Reshaping a minibinder for a DUF3168 domain-containing protein

The binder covers a surface of the DUF3168 domain-containing protein built mainly from beta strands, with neighboring loops and part of a helix. Hydrophobic side chains lie there among polar and charged ones. The binder, 82 residues long, meets them chiefly with its first helix and first strand.

Target sequence: MNTTDIFRYIKERLESDSAIQEIVESKIYPIAIMRNVKLPYIIQNAKLNSISDTKDGEYEREITSTIAVFGENQDVPMKVISEMERLFSGDVEEVDYLDVSEIKVNTWDFDEDDGVFGGIIELTIKIDV

Starting binder: NEEEEEKQFRAEFKFLIKLAKLLPDEDYTPEDIKKLFKEEKELKEVIFNWSNPDGTISLLHLKRDENGEIDVTLEKVPEENQ

Structure prediction before any mutation:
């Protein structure tokens, strides 16, 4: 439920940003059935951190969303992560399928393995349920 | 706690960069992904979108239990949410 909506929300935010789109276009993927995928591209992950509730039920959920970008050189992940930090540190965009109340950029990092250059950013997303 | 969260973040990143080397292959399988997940002992859980051959989306969920055993599930997302 919320995990799918979080993936959709993040994908739509990334796709609507022109700076990010110029670099990765629409290569924002789930894992499966990707063949001959060429760099650069973005991969998403998410997990539920906590649920805040009362005796009347759940009212707030906190999700950690992790977004990774991979490219053939160091400039790609550095640029895309910088733009993601800008994007997700700004105003929360309202959508009709998910009540996002807050997004926090937790941290980011960079690494390289055998010619694949990666960047990763971690967000905390609070939603009202 | 912060120390455990840092371990998860680092383990997740190591897993994802190895995954990125796999994704260009034409013949990778969920078992290949499970193998990469198994290598990152500190990583407890990842959830990804999984595109089915019929165009629908599932959630691929990999989870390590307290005994170190890995559970892999695919859960279809209702089509009305696509």
């Amino acid at each position: 439920m919320n995990t799918t909506d979080i993936f959709r929300y993040i994908k739509e935010r990334l796709e609507s940003d022109s700076a990010i789109q110029e670099i990765v276009e629409s290569k924002i993927y789930p894992i499966a059935i990707m063949r001959n995928v060429k760099l650069p591209y973005i991969i998403q992950n998410a997990k539920l951190n906590s649920i805040s509730d009362t005796k009347d039920g759940e009212y707030e959920r906190e999700i950690t969303s992790t977004i990774a970008v991979f490219g053939e050189n160091q400039d790609v992940p550095m640029k895309v992560i910088s733009e993601m930090e800008r994007l997700f540190s700004g105003d929360v965009e309202e959508v009709d399928y998910l009540d996002v109340s807050e997004i926090k950029v937790n941290t980011w990092d960079f690494d390289e393995d055998d010619g694949v250059f990666g960047g990763i950013i971690e967000l905390t997303i609070k939603i009202d349920v | 706690n912060e120390e455990e969260e840092e371990k998860q973040f680092r383990a997740e990143f190591k897993f994802l960069i190895k995954l990125a080397k796999l994704l260009p292959d034409e013949d990778y399988t969920p078992e290949d992904i499970k193998k990469l997940f198994k290598e990152e002992k500190e990583l407890k859980e990842v959830i990804f979108n999984w595109s089915n051959p019929d165009g629908t989306i599932s959630l691929l969920h990999l989870k390590r239990d307290e005994n170190g055993e890995i559970d892999v599930t695919l859960e279809k997302v209702p089509e009305e949410n696509q």

All structures and binding outcomes here are predictions, with no laboratory measurements behind them. Each mutant is made from, and compared with, the working design, meaning the best binder so far.

1. Binder Phe9, in the first helix, rests against target Thr107, Trp108, Asp109, Ile120 and Glu122; binder Val46, in the first strand, grazes target Asn45. True or false: p.Phe9Leu with p.Val46Ser boosts predicted affinity? Result: False; it stays level, and neither swap is kept. Leu9 holds only target Ile120 and Glu122. A new backbone hydrogen bond from binder Ile47 to target Ala46 may compensate.

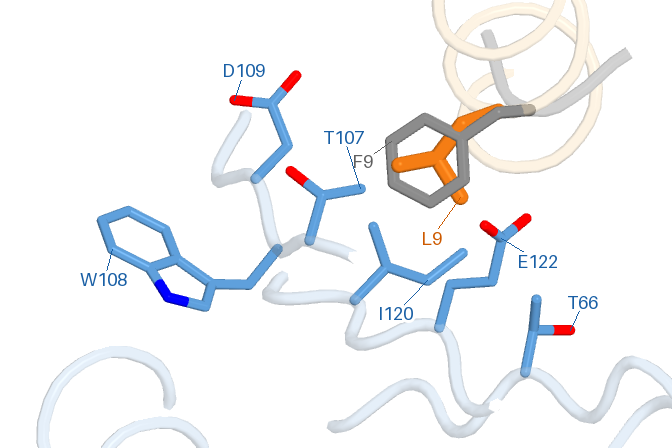
The p.Phe9Leu swap, old side chain gray and new orange, with target residues including Trp108, Ile120 and Glu122 in blue. Here and below, any dashes link polar atoms that lie close in one sampled model; the text follows the consensus of the predictions, so the two can differ.

2. Binder Phe9 spans the patch around target Trp108, while strand residue Glu45 brushes target Lys47. Which way does predicted binding move with p.Phe9Ile and p.Glu45Asp? Result: Downward. Ile9 keeps only target Glu122, and Asp45 has no steady partner. Isoleucine probably covers the patch poorly, though either swap could be responsible.

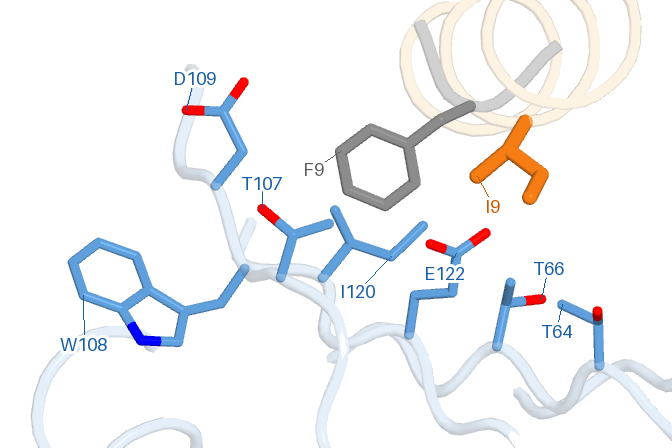
The p.Phe9Ile swap near target Trp108, Ile120 and Glu122.

3. On the binder's strand, Asn49 meets target Phe7 and Pro30 and pairs backbones with Ile31; binder Ser51 skims the same target loop. Does predicted binding improve with p.Asn49Glu and p.Ser51Arg? Result: No, it is on a par, and the working design stands. Glu49 loses target Pro30 and Arg51 finds no lasting contact, but the surviving backbone bond may explain the tolerance.

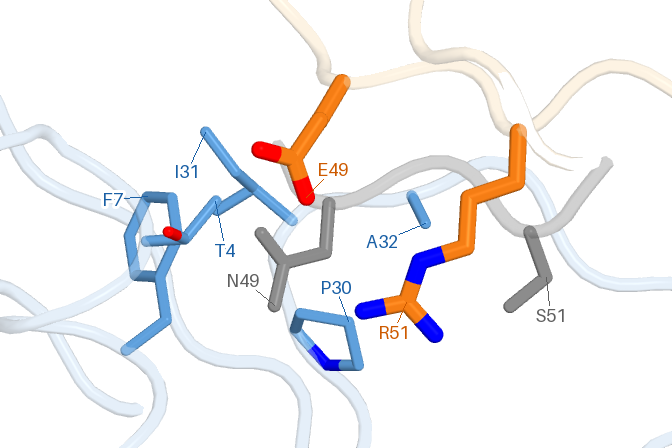
The p.Asn49Glu and p.Ser51Arg swaps beside target Phe7, Pro30 and Ile31.

4. Binder Lys18 lightly touches target Asp113, farther along the helix from Phe9 and its broad patch. Is the binder expected to bind better or worse after p.Phe9Met and p.Lys18Phe? Result: Much worse, apparently. The binder cannot be placed reliably on the target, so no contacts explain the drop.

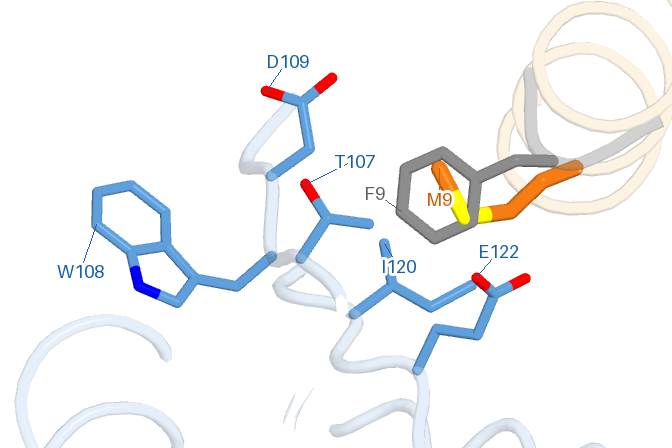
The p.Phe9Met swap with target Trp108, Asp109 and Ile120.

5. Binder Asp25, at the helix's end, just reaches target Met34 and Arg35. With p.Asp25Asn, is the modelled complex more or less stable? Result: About equally stable, and the swap is not kept. Asn25 only brushes target Arg35 and Asn36, suggesting that charge matters little here.

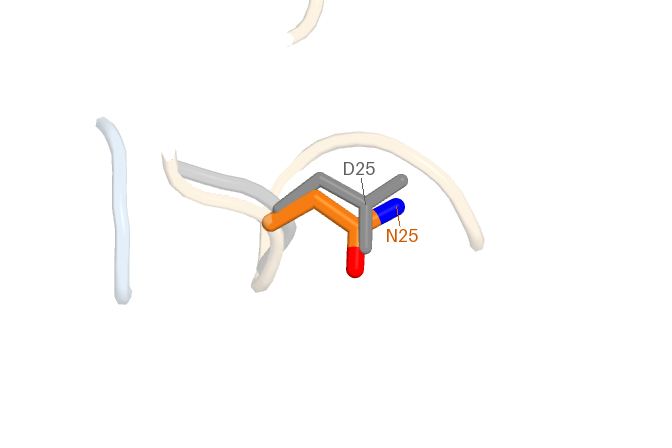
The p.Asp25Asn swap, with no target residue close enough to draw.

6. Binder Lys21, on the helix, forms a salt bridge with target Asp113 and leans on Val116; binder Trp50, on the strand, covers target Ile31 and Ala32. True or false: p.Lys21Tyr with p.Trp50Met raises predicted affinity? Result: False; it goes down. The bound arrangement is uncertain, so blaming the lost charge or the lost tryptophan ring is conjecture.

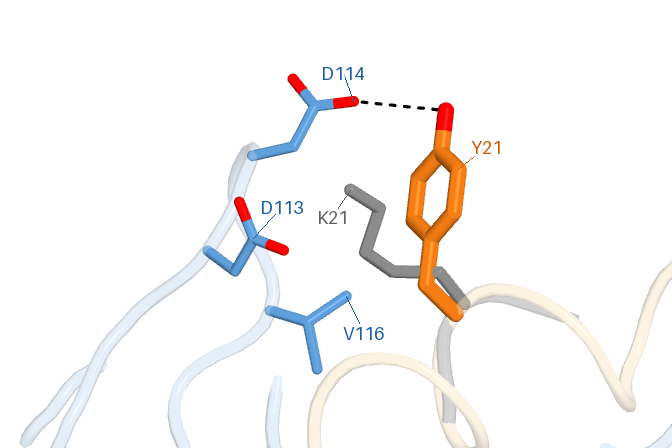
The p.Lys21Tyr swap with target Asp113, Asp114 and Val116.

7. Binder loop residue Glu26 hydrogen-bonds to target Asn36, and binder Asn49 lies against target Phe7 and Pro30. Do p.Glu26Gly and p.Asn49Leu improve computed binding? Result: Yes, and both enter the working design. Gly26 merely grazes target Arg35, while Leu49 keeps the old contacts and plausibly suits those nonpolar rings better. Binder Glu12 gains a salt bridge to target Lys47, and binder Ile47 a backbone bond to target Ala46. Neither swap can be credited alone.

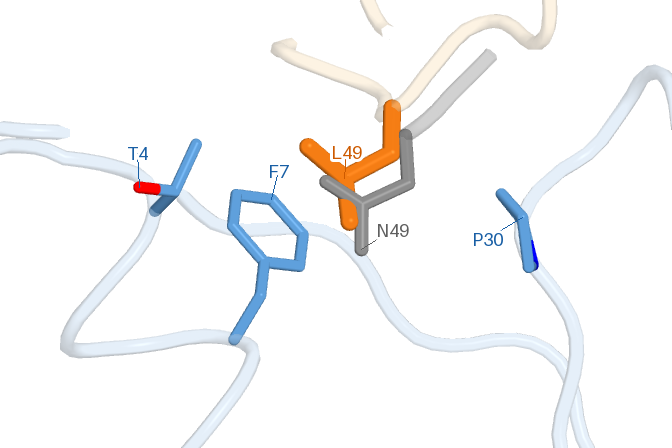
The p.Asn49Leu swap beside target Thr4, Phe7 and Pro30.

8. Binder Leu16, on the helix, sits loosely over target Ala68, Phe70 and Ile120; binder Ile47 pairs backbones with target Ala46. Which way does predicted binding move with p.Leu16Lys and p.Ile47Leu? Result: Downward. Leu47 preserves the pairing, and Lys16 hydrogen-bonds to target Asn45 and the Thr66 backbone. Those bonds probably fail to repay the cost of putting a charge in hydrophobic surroundings.

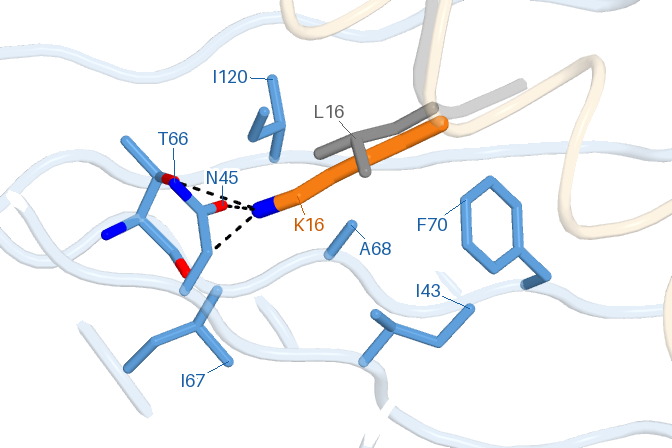
The p.Leu16Lys swap among target Asn45, Thr66, Ala68 and Phe70.

9. Binder Phe9 covers the patch around target Trp108, and binder Lys21 pairs with target Asp113. Is binding predicted to be better or worse after p.Phe9Ala and p.Lys21His? Result: Far worse. Ala9 scarcely reaches target Glu122, and His21 hydrogen-bonds to target Asp113 without the salt bridge. Losing both the ring's packing and the charge pair is a likely cause.

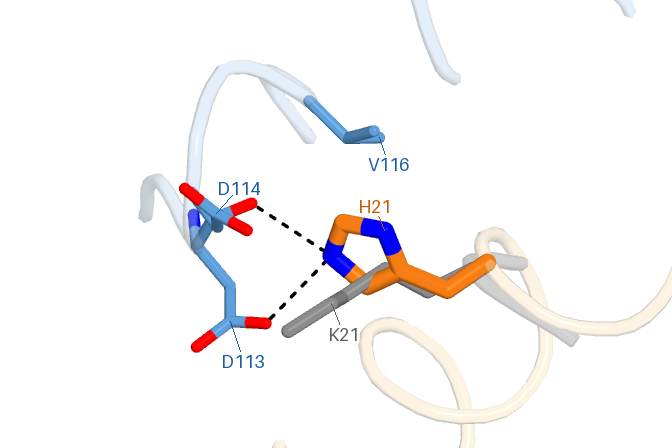
The p.Lys21His swap near target Asp113, Asp114 and Val116.

10. Binder Phe13, on the helix, lies across target Asp109 to Asp111 and Gly118 to Ile120. Binder loop residue Tyr28 hydrogen-bonds to the backbone of target Ile31 and Ala32. With p.Phe13Ala and p.Tyr28Phe, is the modelled complex more or less stable? Result: About equally stable; neither is kept. Ala13 touches only target Ile120, and Phe28 retains its packing without the bonds. Neither the ring at 13 nor the hydroxyl at 28 seems essential.

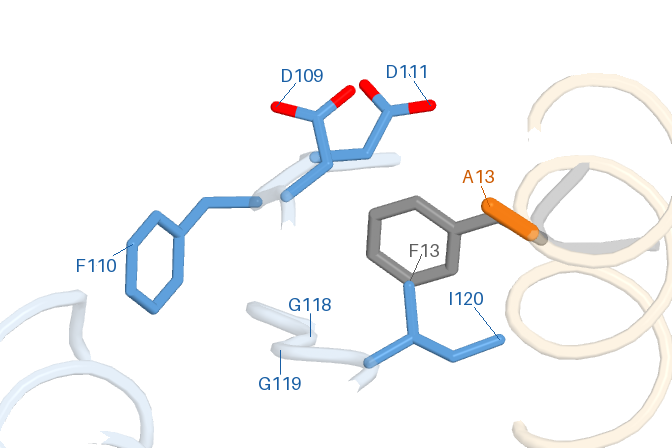
The p.Phe13Ala swap with target Asp109, Phe110, Asp111 and Ile120.

11. Binder Phe13 spans the strands around target Phe110 and Gly119, while binder Leu16 hardly reaches target Ala68, Phe70 and Ile120. True or false: p.Phe13Leu with p.Leu16Met boosts predicted affinity? Result: True, and both are carried forward. Leu13 keeps most of the ring's contacts, and Met16 settles against target Ile43, Ala68, Phe70 and Ile120. The longer, flexible methionine may fill this space better, although its effect is not isolated.

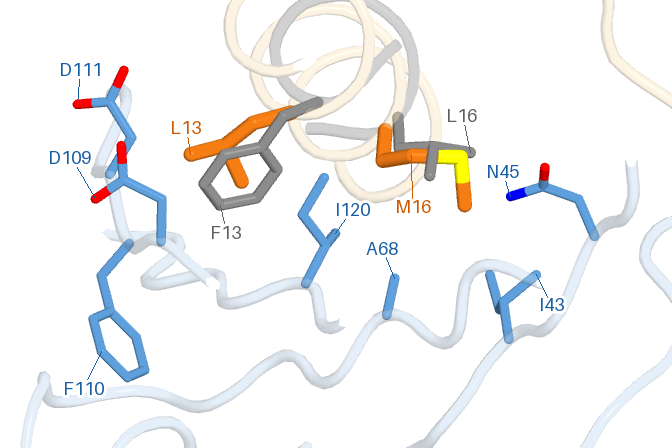
The p.Phe13Leu and p.Leu16Met swaps among target Ile43, Ala68, Asp109 and Ile120.

12. Binder Ala20, on the helix, touches target Phe70 and bonds through its backbone to target Tyr41; binder Ser51 rests on target Pro30 and Ile33. Where does computed binding go with p.Ala20Trp and p.Ser51Leu? Result: Sharply downward. Trp20 reaches target Leu39, Tyr41, Phe70 and Val116, and Leu51 meets target Pro30 and Ala32, but binder Arg10 and Leu13 lose contacts. The bulky tryptophan may lever the helix out of position.

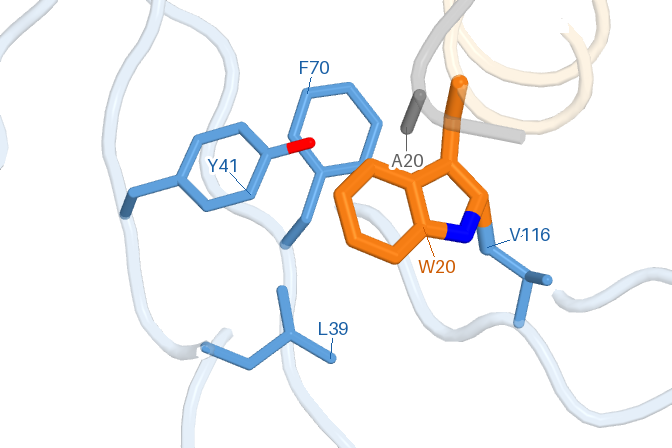
The p.Ala20Trp swap among target Leu39, Tyr41, Phe70 and Val116.

13. Binder Leu13 contacts target Asp109 to Asp111, Gly119 and Ile120. Is the binder expected to bind better or worse after p.Leu13Asn? Result: Much worse. Asn13 hydrogen-bonds to target Asp109 but packs only against Ile120, and neighboring binder residues lose contacts. Since alanine is tolerated in mutant 10, burying a polar amide is a likelier problem than lost bulk.

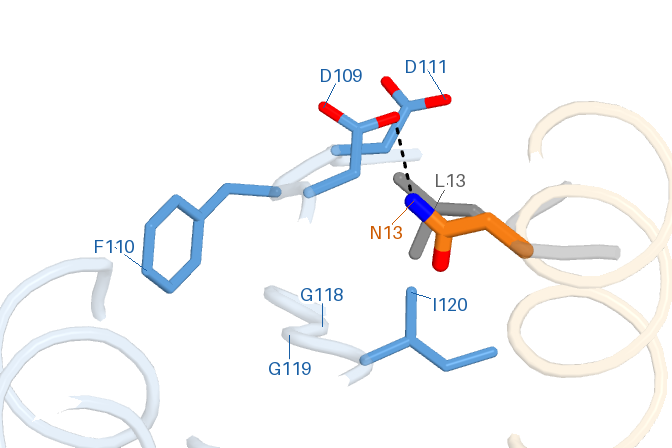
The p.Leu13Asn swap near target Asp109, Asp111 and Ile120.

14. Binder Phe9 still lies against target Thr107 to Asp109, Ile120 and Glu122. With p.Phe9Asn alone, is the modelled complex more or less stable? Result: Less stable. Asn9 only skims target Thr107 and Glu122, and binder Glu12 loses its salt bridge. Position 9 appears to need a sizeable nonpolar surface.

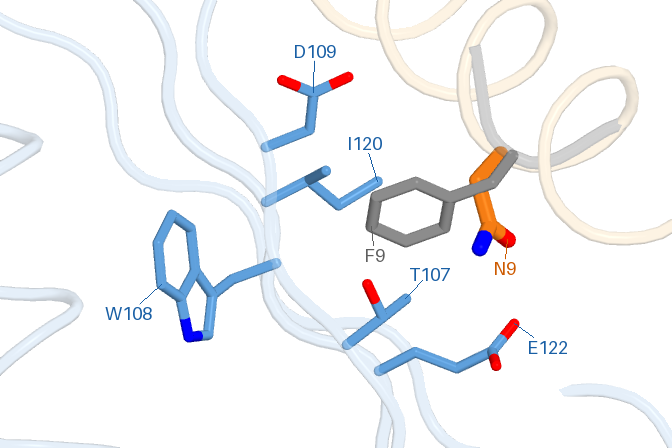
The p.Phe9Asn swap beside target Thr107, Trp108 and Glu122.

15. Binder Gly26 brushes target Met34 and Arg35, and binder Leu49 sits on target Phe7 and Pro30. Compared with the working design, do p.Gly26Ala and p.Leu49Phe improve predicted binding? Result: No, it declines. Ala26 makes a backbone bond to target Arg35, and Phe49 adds target Thr3 and Thr4. However, binder Asp27 loses its salt bridge to target Arg35, and binder Tyr28 and Ile47 lose some packing, which may outweigh the gains.

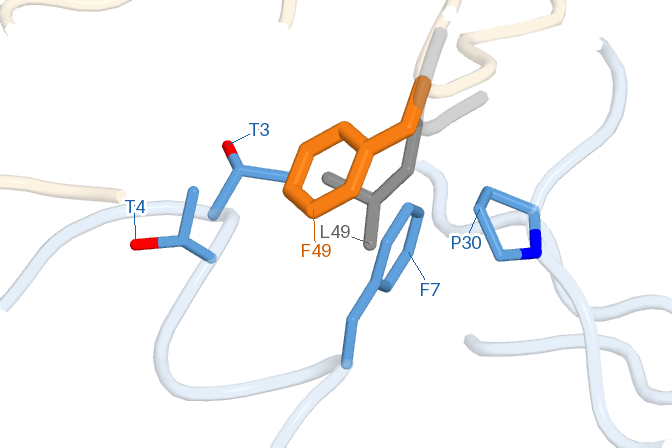
The p.Leu49Phe swap with target Thr3, Thr4, Phe7 and Pro30.

16. Binder Ile17, on the helix, contacts target Asp111, Asp113 and Gly118; binder loop residue Val77 touches target Thr4. Which way does predicted binding move with p.Ile17Arg and p.Val77Thr? Result: Steeply downward. Thr77 keeps its contact and Arg17 forms salt bridges with both aspartates, but binder Arg10 loses its bridge to target Asp111, and binder Leu13 and Met16 lose some packing. Accommodating arginine may unseat the helix.

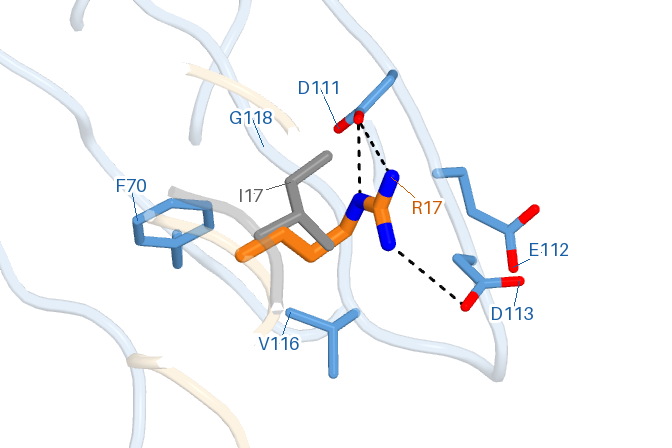
The p.Ile17Arg swap near target Phe70, Asp111 and Asp113.

17. Binder Pro24, late in the helix, lightly touches target Met34 to Asn36 and Tyr41. Is computed binding better or worse after p.Pro24Gln? Result: Neither; it is similar, and proline stays. Gln24 grazes target Leu39, Tyr41 and Val116, while binder Ala20 and Lys21 each lose a polar contact. The position seems peripheral.

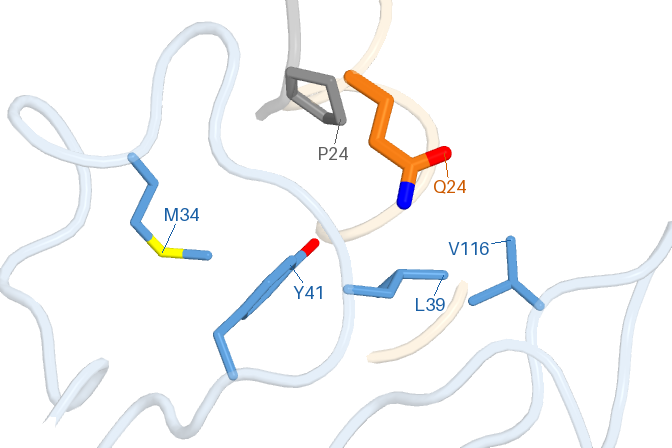
The p.Pro24Gln swap with target Met34, Leu39, Tyr41 and Val116.

18. Binder Glu12, on the helix, hydrogen-bonds to target Asn45 and Thr66, forms a salt bridge with Lys47, touches Ile120 and lies near the like-charged Glu122. With p.Glu12Asp, is the modelled complex more or less stable? Result: Far more stable, and the swap is kept. Asp12 has the same partners, and changes elsewhere are mixed, so the contacts do not explain the gain. A shorter side chain may give up less freedom on binding.

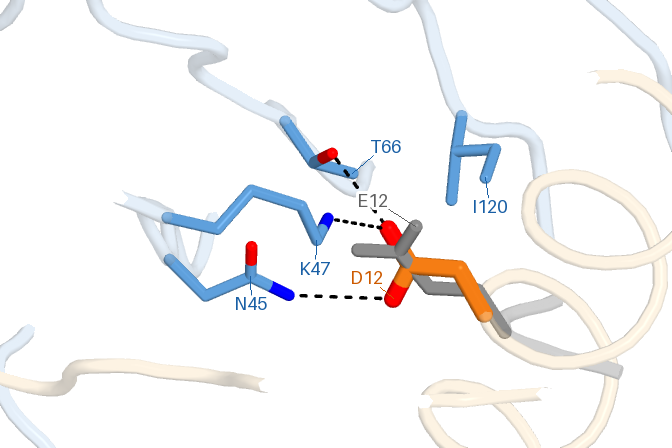
The p.Glu12Asp swap among target Asn45, Lys47, Thr66 and Ile120.

The best design overall carries p.Glu12Asp, p.Phe13Leu, p.Leu16Met, p.Glu26Gly and p.Asn49Leu. Its interface is confidently modelled, and it is predicted to bind far better than the starting binder.

Final binder: NEEEEEKQFRADLKFMIKLAKLLPDGDYTPEDIKKLFKEEKELKEVIFLWSNPDGTISLLHLKRDENGEIDVTLEKVPEENQ

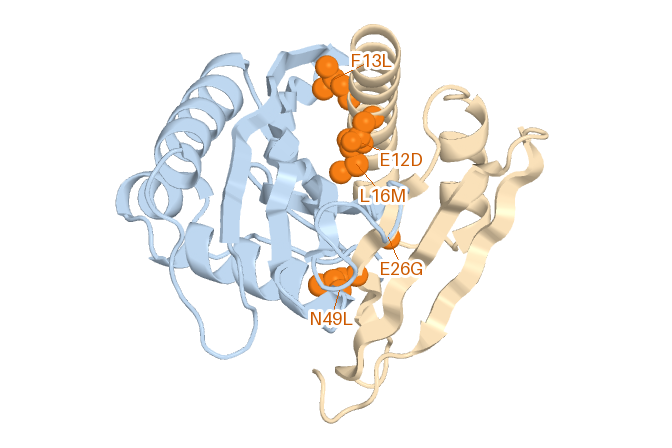
The final complex, target pale blue and binder pale orange, with side chains that differ from the start as orange spheres.

Against this target, the predictions favor a binder helix that lays nonpolar side chains across the strands: phenylalanine at 9 (leucine appears tolerable), leucine at 13, methionine at 16, isoleucine at 17 and a small alanine at 20. Alongside these, they favor aspartate at 12, facing target Asn45, Lys47 and Thr66, and probably lysine at 21, facing target Asp113 and Asp114.

On the binder's strand, the favored design pairs backbones with target Ala46 and Ile31 and sets leucine at 49 against target Phe7 and Pro30. That leucine is accompanied by glycine at loop position 26. Binder positions 24 and 25 look more forgiving.

The predictions argue against asparagine at binder positions 9 and 13. Less certainly, because those swaps come in pairs, they disfavor alanine, isoleucine or methionine at 9, positive charge at 16 or 17, and large rings at 20 or 49, even when these add contacts of their own.